# Interface replacements in a minibinder designed against a Bacilli ADP-ribosyltransferase

The binder covers a surface of a Bacilli ADP-ribosyltransferase where helix and strand residues form a hydrophobic patch, bordered by acidic side chains, a tyrosine and a lysine. No design described here has been made or assayed; all structures and binding effects are computed.

Target sequence: MGKIPSDEYIIASSGPTINGRLRSGSVDEKIENIYQTLKKYSTKADIVVYRGVSMETLEKMVESAQVEGCIDFKEKGFLHTSLVKGFEFRDPYKKLRIKIPKGTNAFYVGNLNNEETHYYEVIIQKGAKLKVISIDDYINCELVGTD

Starting binder, 94 residues: HHHDDDDDEEDLKEVKKLFKKIQKIFKKDGATLKVVDSKISKAVKDFGLNPKLVKKVKKAVKKLKKFMKKNPKASNAFVLLALETYLLKAVPEN

Helix 4 of the binder supplies most of the starting interface. Its L81 rests on target L58, I135 and I139, with F78, T85 and L88 extending the contact along the helix. Binder E84 and K89 form salt bridges with target K94 and E59, respectively. Below, residues belong to the binder unless assigned to the target. Each variant is built on, and compared with, the best design so far.

## Helix 4 and the hydrophobic patch

When F19W+L80H+L81E is introduced into the starting design, predicted binding is greatly weakened. The variant has no reliably modelled position on the target. Burying a glutamate among the nonpolar side chains that surround L81 is a likely cause, although the other replacements may contribute.

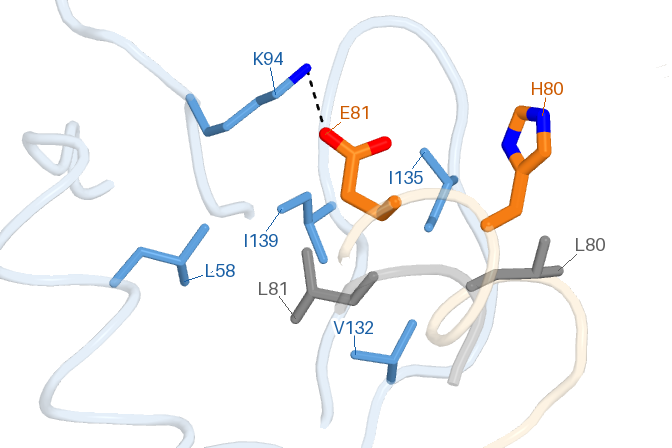
L81E and L80H near target L58, I135 and I139, with old side chains in gray, new ones in orange and target residues in blue. Dashes in these pictures mark polar contacts in a single prediction; the text follows the consensus of the predictions, so the two can differ.

The L80F+L81M change seems to hurt predicted binding severely, again leaving the binder's placement uncertain. Both new residues are nonpolar, so hydrophobicity alone appears insufficient. Phenylalanine may crowd target I135, which L80 only grazes, or flexible methionine may fit less snugly than branched leucine.

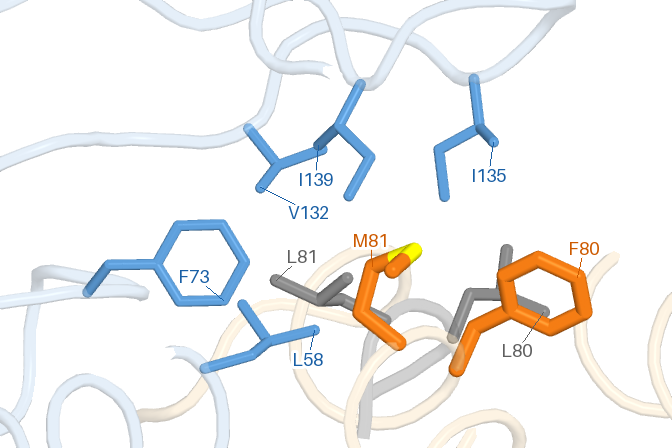
L81M and L80F beside target L58, F73, I135 and I139.

With K73S+E84W+T85I, modelled binding stays about where it was. W84 trades the salt bridge to target K94 for packing against target Y93, I135 and I139 and a hydrogen bond to that tyrosine's backbone. I85 keeps target L58 but loses target E59 and V62, while S73 gives up a marginal contact with target V67. Gains and losses may cancel, and the starting design is retained.

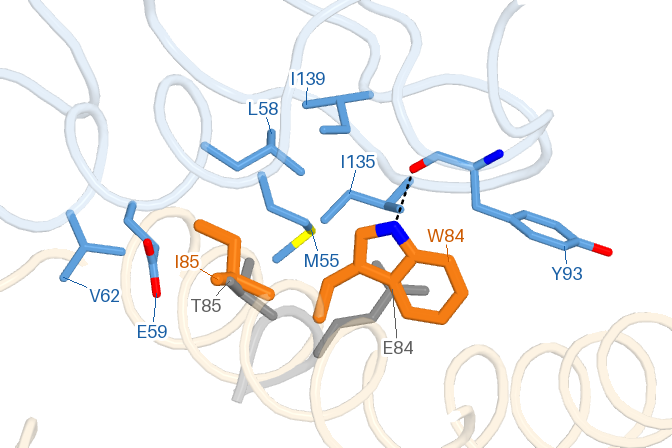
T85I and E84W with target L58, V62, Y93 and I135.

## The aspartate-bearing edges

When F19L+F78Y+K89A is introduced, binding is predicted to weaken, and no dependable complex emerges. Tyrosine adds a hydroxyl where F78 lies against target A65, V67, D72, F73 and V132, and alanine cannot reproduce the salt bridge from K89 to target E59. Either could account for the decline.

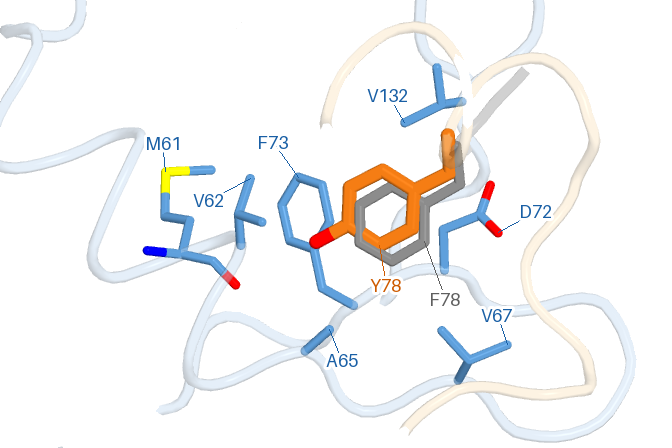
F78Y among target A65, V67, D72, F73 and V132.

The F19Q+Q23R+F78N change seems to help predicted binding greatly, and all three replacements are carried forward. Whereas Q23 hydrogen-bonds to the backbone of target I135, R23 lies against target D136, hydrogen-bonds to its backbone and forms a salt bridge with target D137. N78 exchanges broad aromatic packing for a hydrogen bond to target D72, which S75 releases. The binder shifts, bringing L81 onto target M61, while position 19 still has no steady partner. Polar pairing plausibly suits these acidic edges, even with R23 near the like charge of target K94, but no single replacement can be credited.

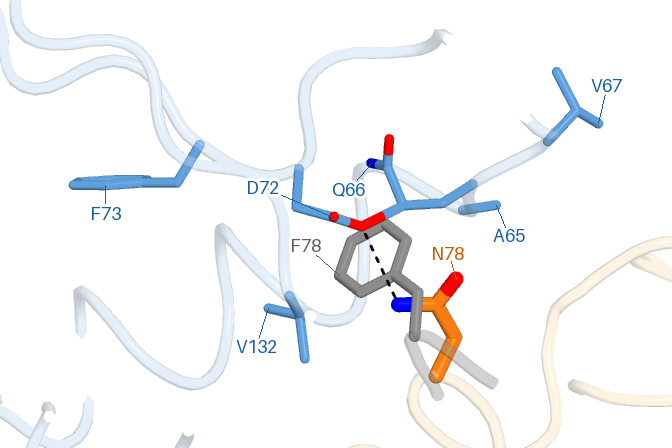
F78N with target D72 and the neighboring A65, V67 and F73.

## The central patch and its tyrosine–lysine border

As for R23Y+L81F+A82V, computed binding gets much worse, with no well-defined binding mode. Tyrosine lacks the charge that pairs R23 with target D137. The other replacements add bulk where L81 meets target M61, I135 and I139 and A82 meets target V62, possibly preventing the helix from seating.

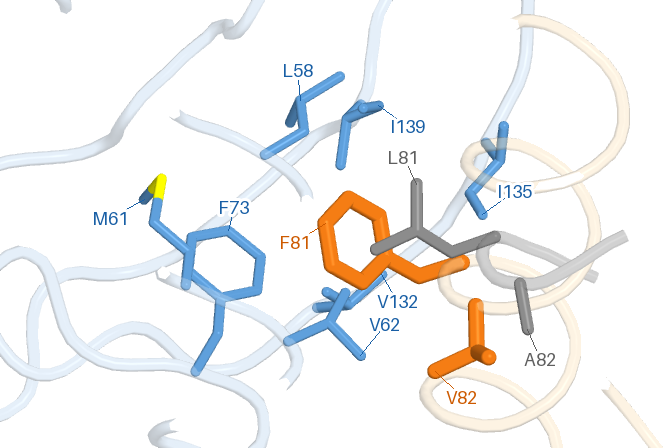
L81F and A82V facing target M61, V62, I135 and I139.

When L81H+E84V enters the best design so far, predicted binding is sharply reduced, and the binder cannot be placed with confidence. A polar ring replaces leucine over the hydrophobic patch, and a nonpolar residue replaces the salt-bridge partner of target K94. Both are probably chemical mismatches.

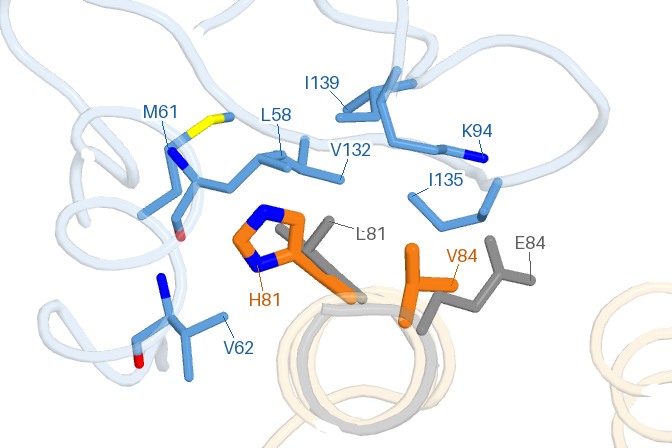
L81H and E84V, laid onto the earlier design's pose, near target M61, K94 and I135.

The K16F+L87M change appears to help modelled binding, and both replacements are kept. K16 only brushes target Y93, and F16 makes similarly faint contact with target Y93 and K94. Position 87 has no steady target contact before or after. Elsewhere, Q19 gains a hydrogen bond to target K94 and A77 regains contact with target V132. The replaced residues' own contacts do not explain the improvement, which may be indirect.

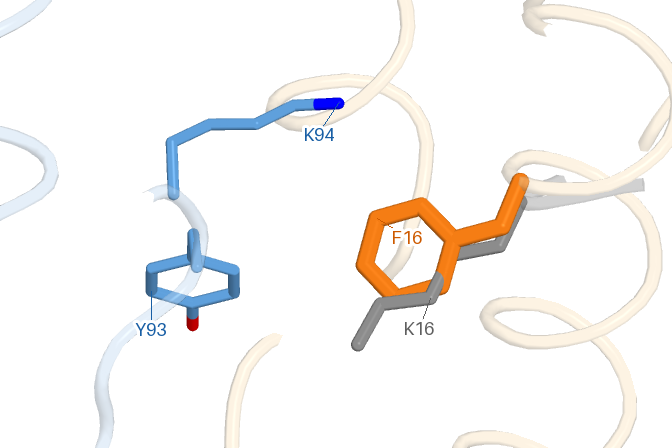
K16F beside target Y93 and K94.

For L81Q+L88M, expected binding gets far worse, and the modelled complex is unreliable. Glutamine brings an amide to target M61, I135 and I139, whose side chains offer little to replace its hydrogen bonds with water. M88 may also disturb the packing of L88 against target M55, Y93 and K94.

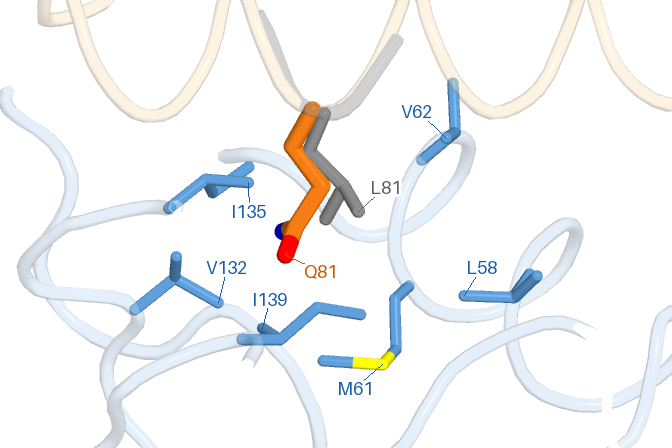
L81Q, superposed on the earlier design's pose, with target M61, I135 and I139.

When R23A+L81E+T85D is introduced, predicted binding falls steeply, without a credible docked arrangement. Alanine removes the side chain that reaches target D136 and D137, and glutamate puts a charge on the hydrophobic patch. D85 adds another where threonine touches target L58, E59 and V62, so repulsion from target E59 may compound the loss.

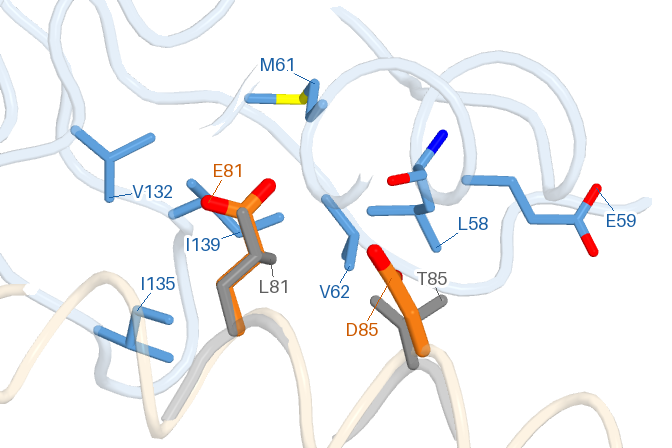
L81E and T85D, laid onto the earlier design's pose, near target L58, E59, V62 and I135.

The L81F+A82L change seems to hurt computed binding badly. F81 keeps target I135 and I139 and exchanges target M61 for L58 and F73, while L82 contacts target V62 as alanine does. However, R23 loses its interactions with target D136 and D137. Extra bulk in the center may thus displace the binder enough to break contacts at the edge.

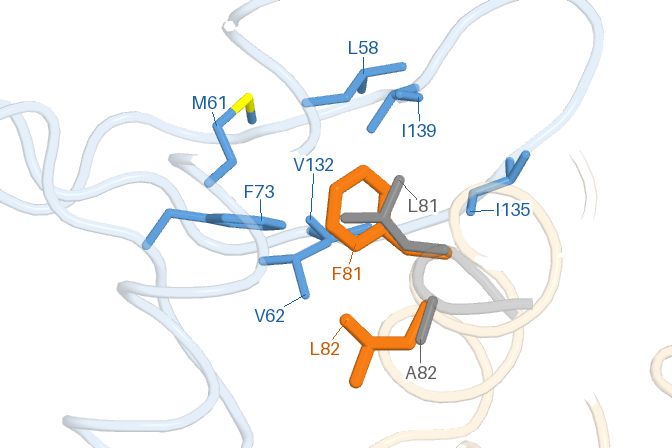
L81F and A82L with target L58, V62, F73, I135 and I139.

## The helical side of the target

Turning to T85H+K89H, predicted binding gets much worse. H85 touches the same target residues as threonine, namely L58, E59 and V62. H89 stays on target M55 but loses the packing and salt bridge with target E59. Histidine, shorter than lysine and mostly neutral, is probably a poor partner for that carboxylate, though the ring at position 85 may also fit awkwardly.

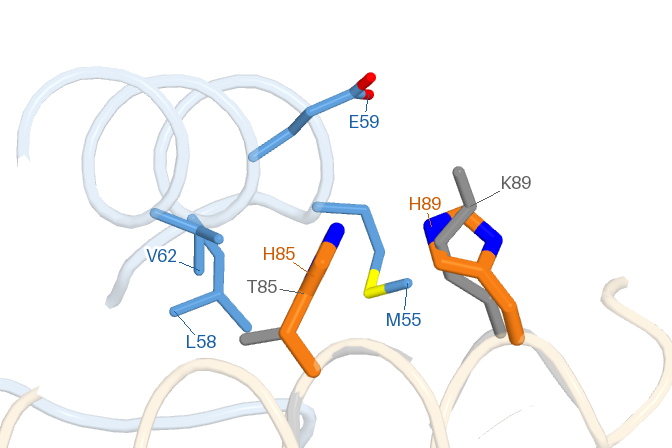
T85H and K89H along target M55, L58, E59 and V62.

When K20R+Y86M+L88F is introduced, modelled binding is weakened. M86 loses the contact that tyrosine makes with target V62, and A77 parts from target V132. R20, like lysine, only skims target D137, and F88 keeps leucine's partners, target M55, Y93 and K94. The decline may reflect lost packing that is not recovered elsewhere.

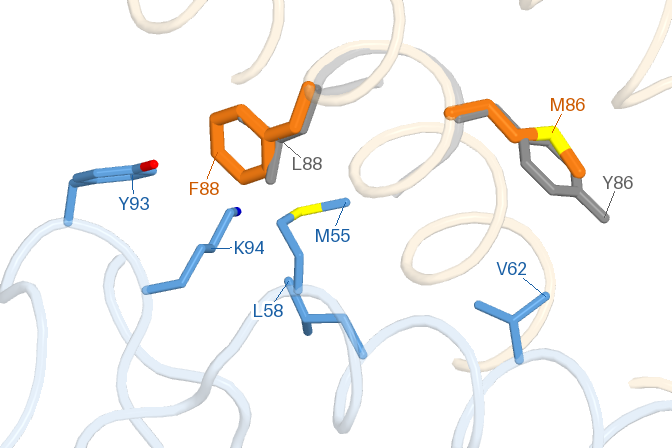
L88F and Y86M with target M55, V62, Y93 and K94.

## The strand side of the target

The L81A+L88I change appears to hurt predicted binding greatly, leaving no trustworthy placement. Alanine probably leaves a gap where leucine reaches target M61, I135 and I139. Isoleucine branches closer to the backbone than leucine, which may alter the packing at position 88.

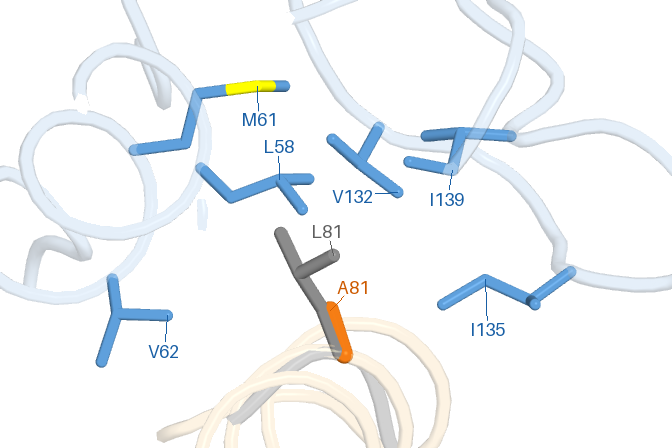
L81A, superposed on the earlier design's pose, facing target M61, I135 and I139.

In the case of A77L+L80Y, expected binding gets far worse. L77 extends alanine's contact with target V132 to target I133 and S134, but Y80 hardly reaches target I135, against which L80 now packs. Q19 loses its hydrogen bond to target K94, and L88 leaves target M55. Larger residues along this strand may tilt the binder away from its other partners.

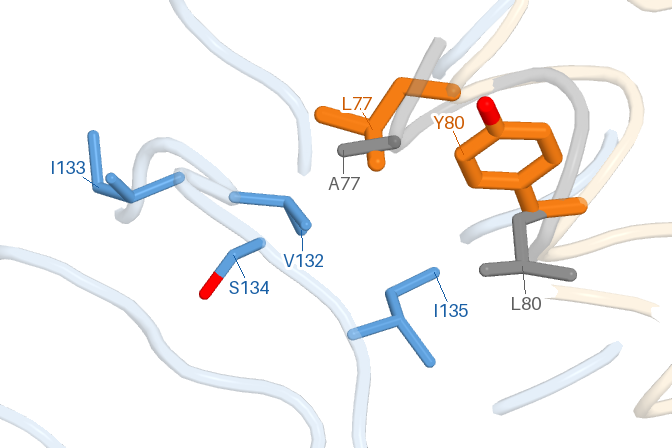
A77L and L80Y along target V132, I133, S134 and I135.

When R23Y+L80F+L88V is introduced, predicted binding is strongly weakened, and the bound geometry is uncertain. Tyrosine cannot form the salt bridge to target D137, phenylalanine adds bulk at target I135, and valine has less reach toward target M55, Y93 and K94. Each is a plausible cost, but they cannot be separated.

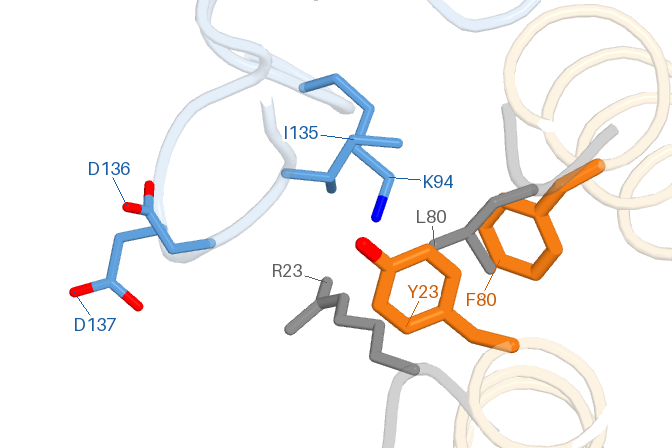
R23Y and L80F near target K94, I135, D136 and D137.

## The whole interface

The best design overall carries K16F+F19Q+Q23R+F78N+L87M. Its interface is modelled with confidence, and its predicted binding is far better than that of the starting design.

Final sequence: HHHDDDDDEEDLKEVFKLQKKIRKIFKKDGATLKVVDSKISKAVKDFGLNPKLVKKVKKAVKKLKKFMKKNPKASNANVLLALETYMLKAVPEN

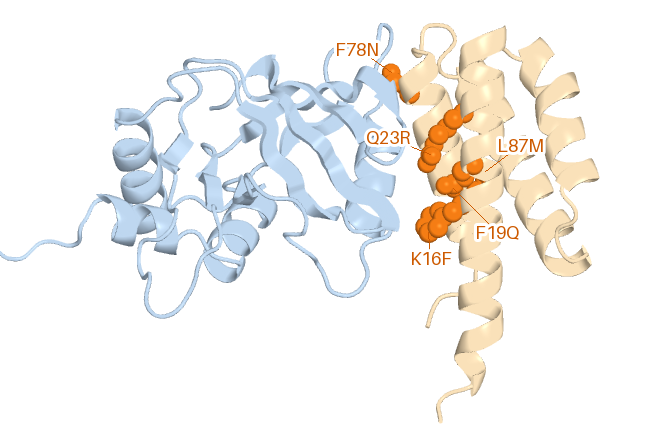
The final complex, with the target in pale blue, the binder in pale orange and side chains that differ from the start as orange spheres.

The predictions favor a helix with a closely fitted, moderately sized hydrophobic face. At its center is L81, on target M61, I135 and I139. Every variant that replaces it fares far worse, whether the new residue is charged, polar, smaller or differently shaped, although none changes it alone. Around it, the favored arrangement has small alanines at 77 and 82, leucines at 80 and 88, and T85 and Y86 against target V62.

At the edges, the predictions favor complementary polar side chains: R23 for target D136 and D137, N78 for target D72, K89 for target E59, and Q19 and E84 for target K94. Positions 84 and 85 allow some latitude, since one variant tolerates tryptophan and isoleucine there. F16 and M87 are favored as a pair despite little direct contact. The changes to avoid, as inferred from combined replacements, are charge or polarity at position 81, added bulk at 77 and 80–82, and loss of the positive charges at 23 and 89.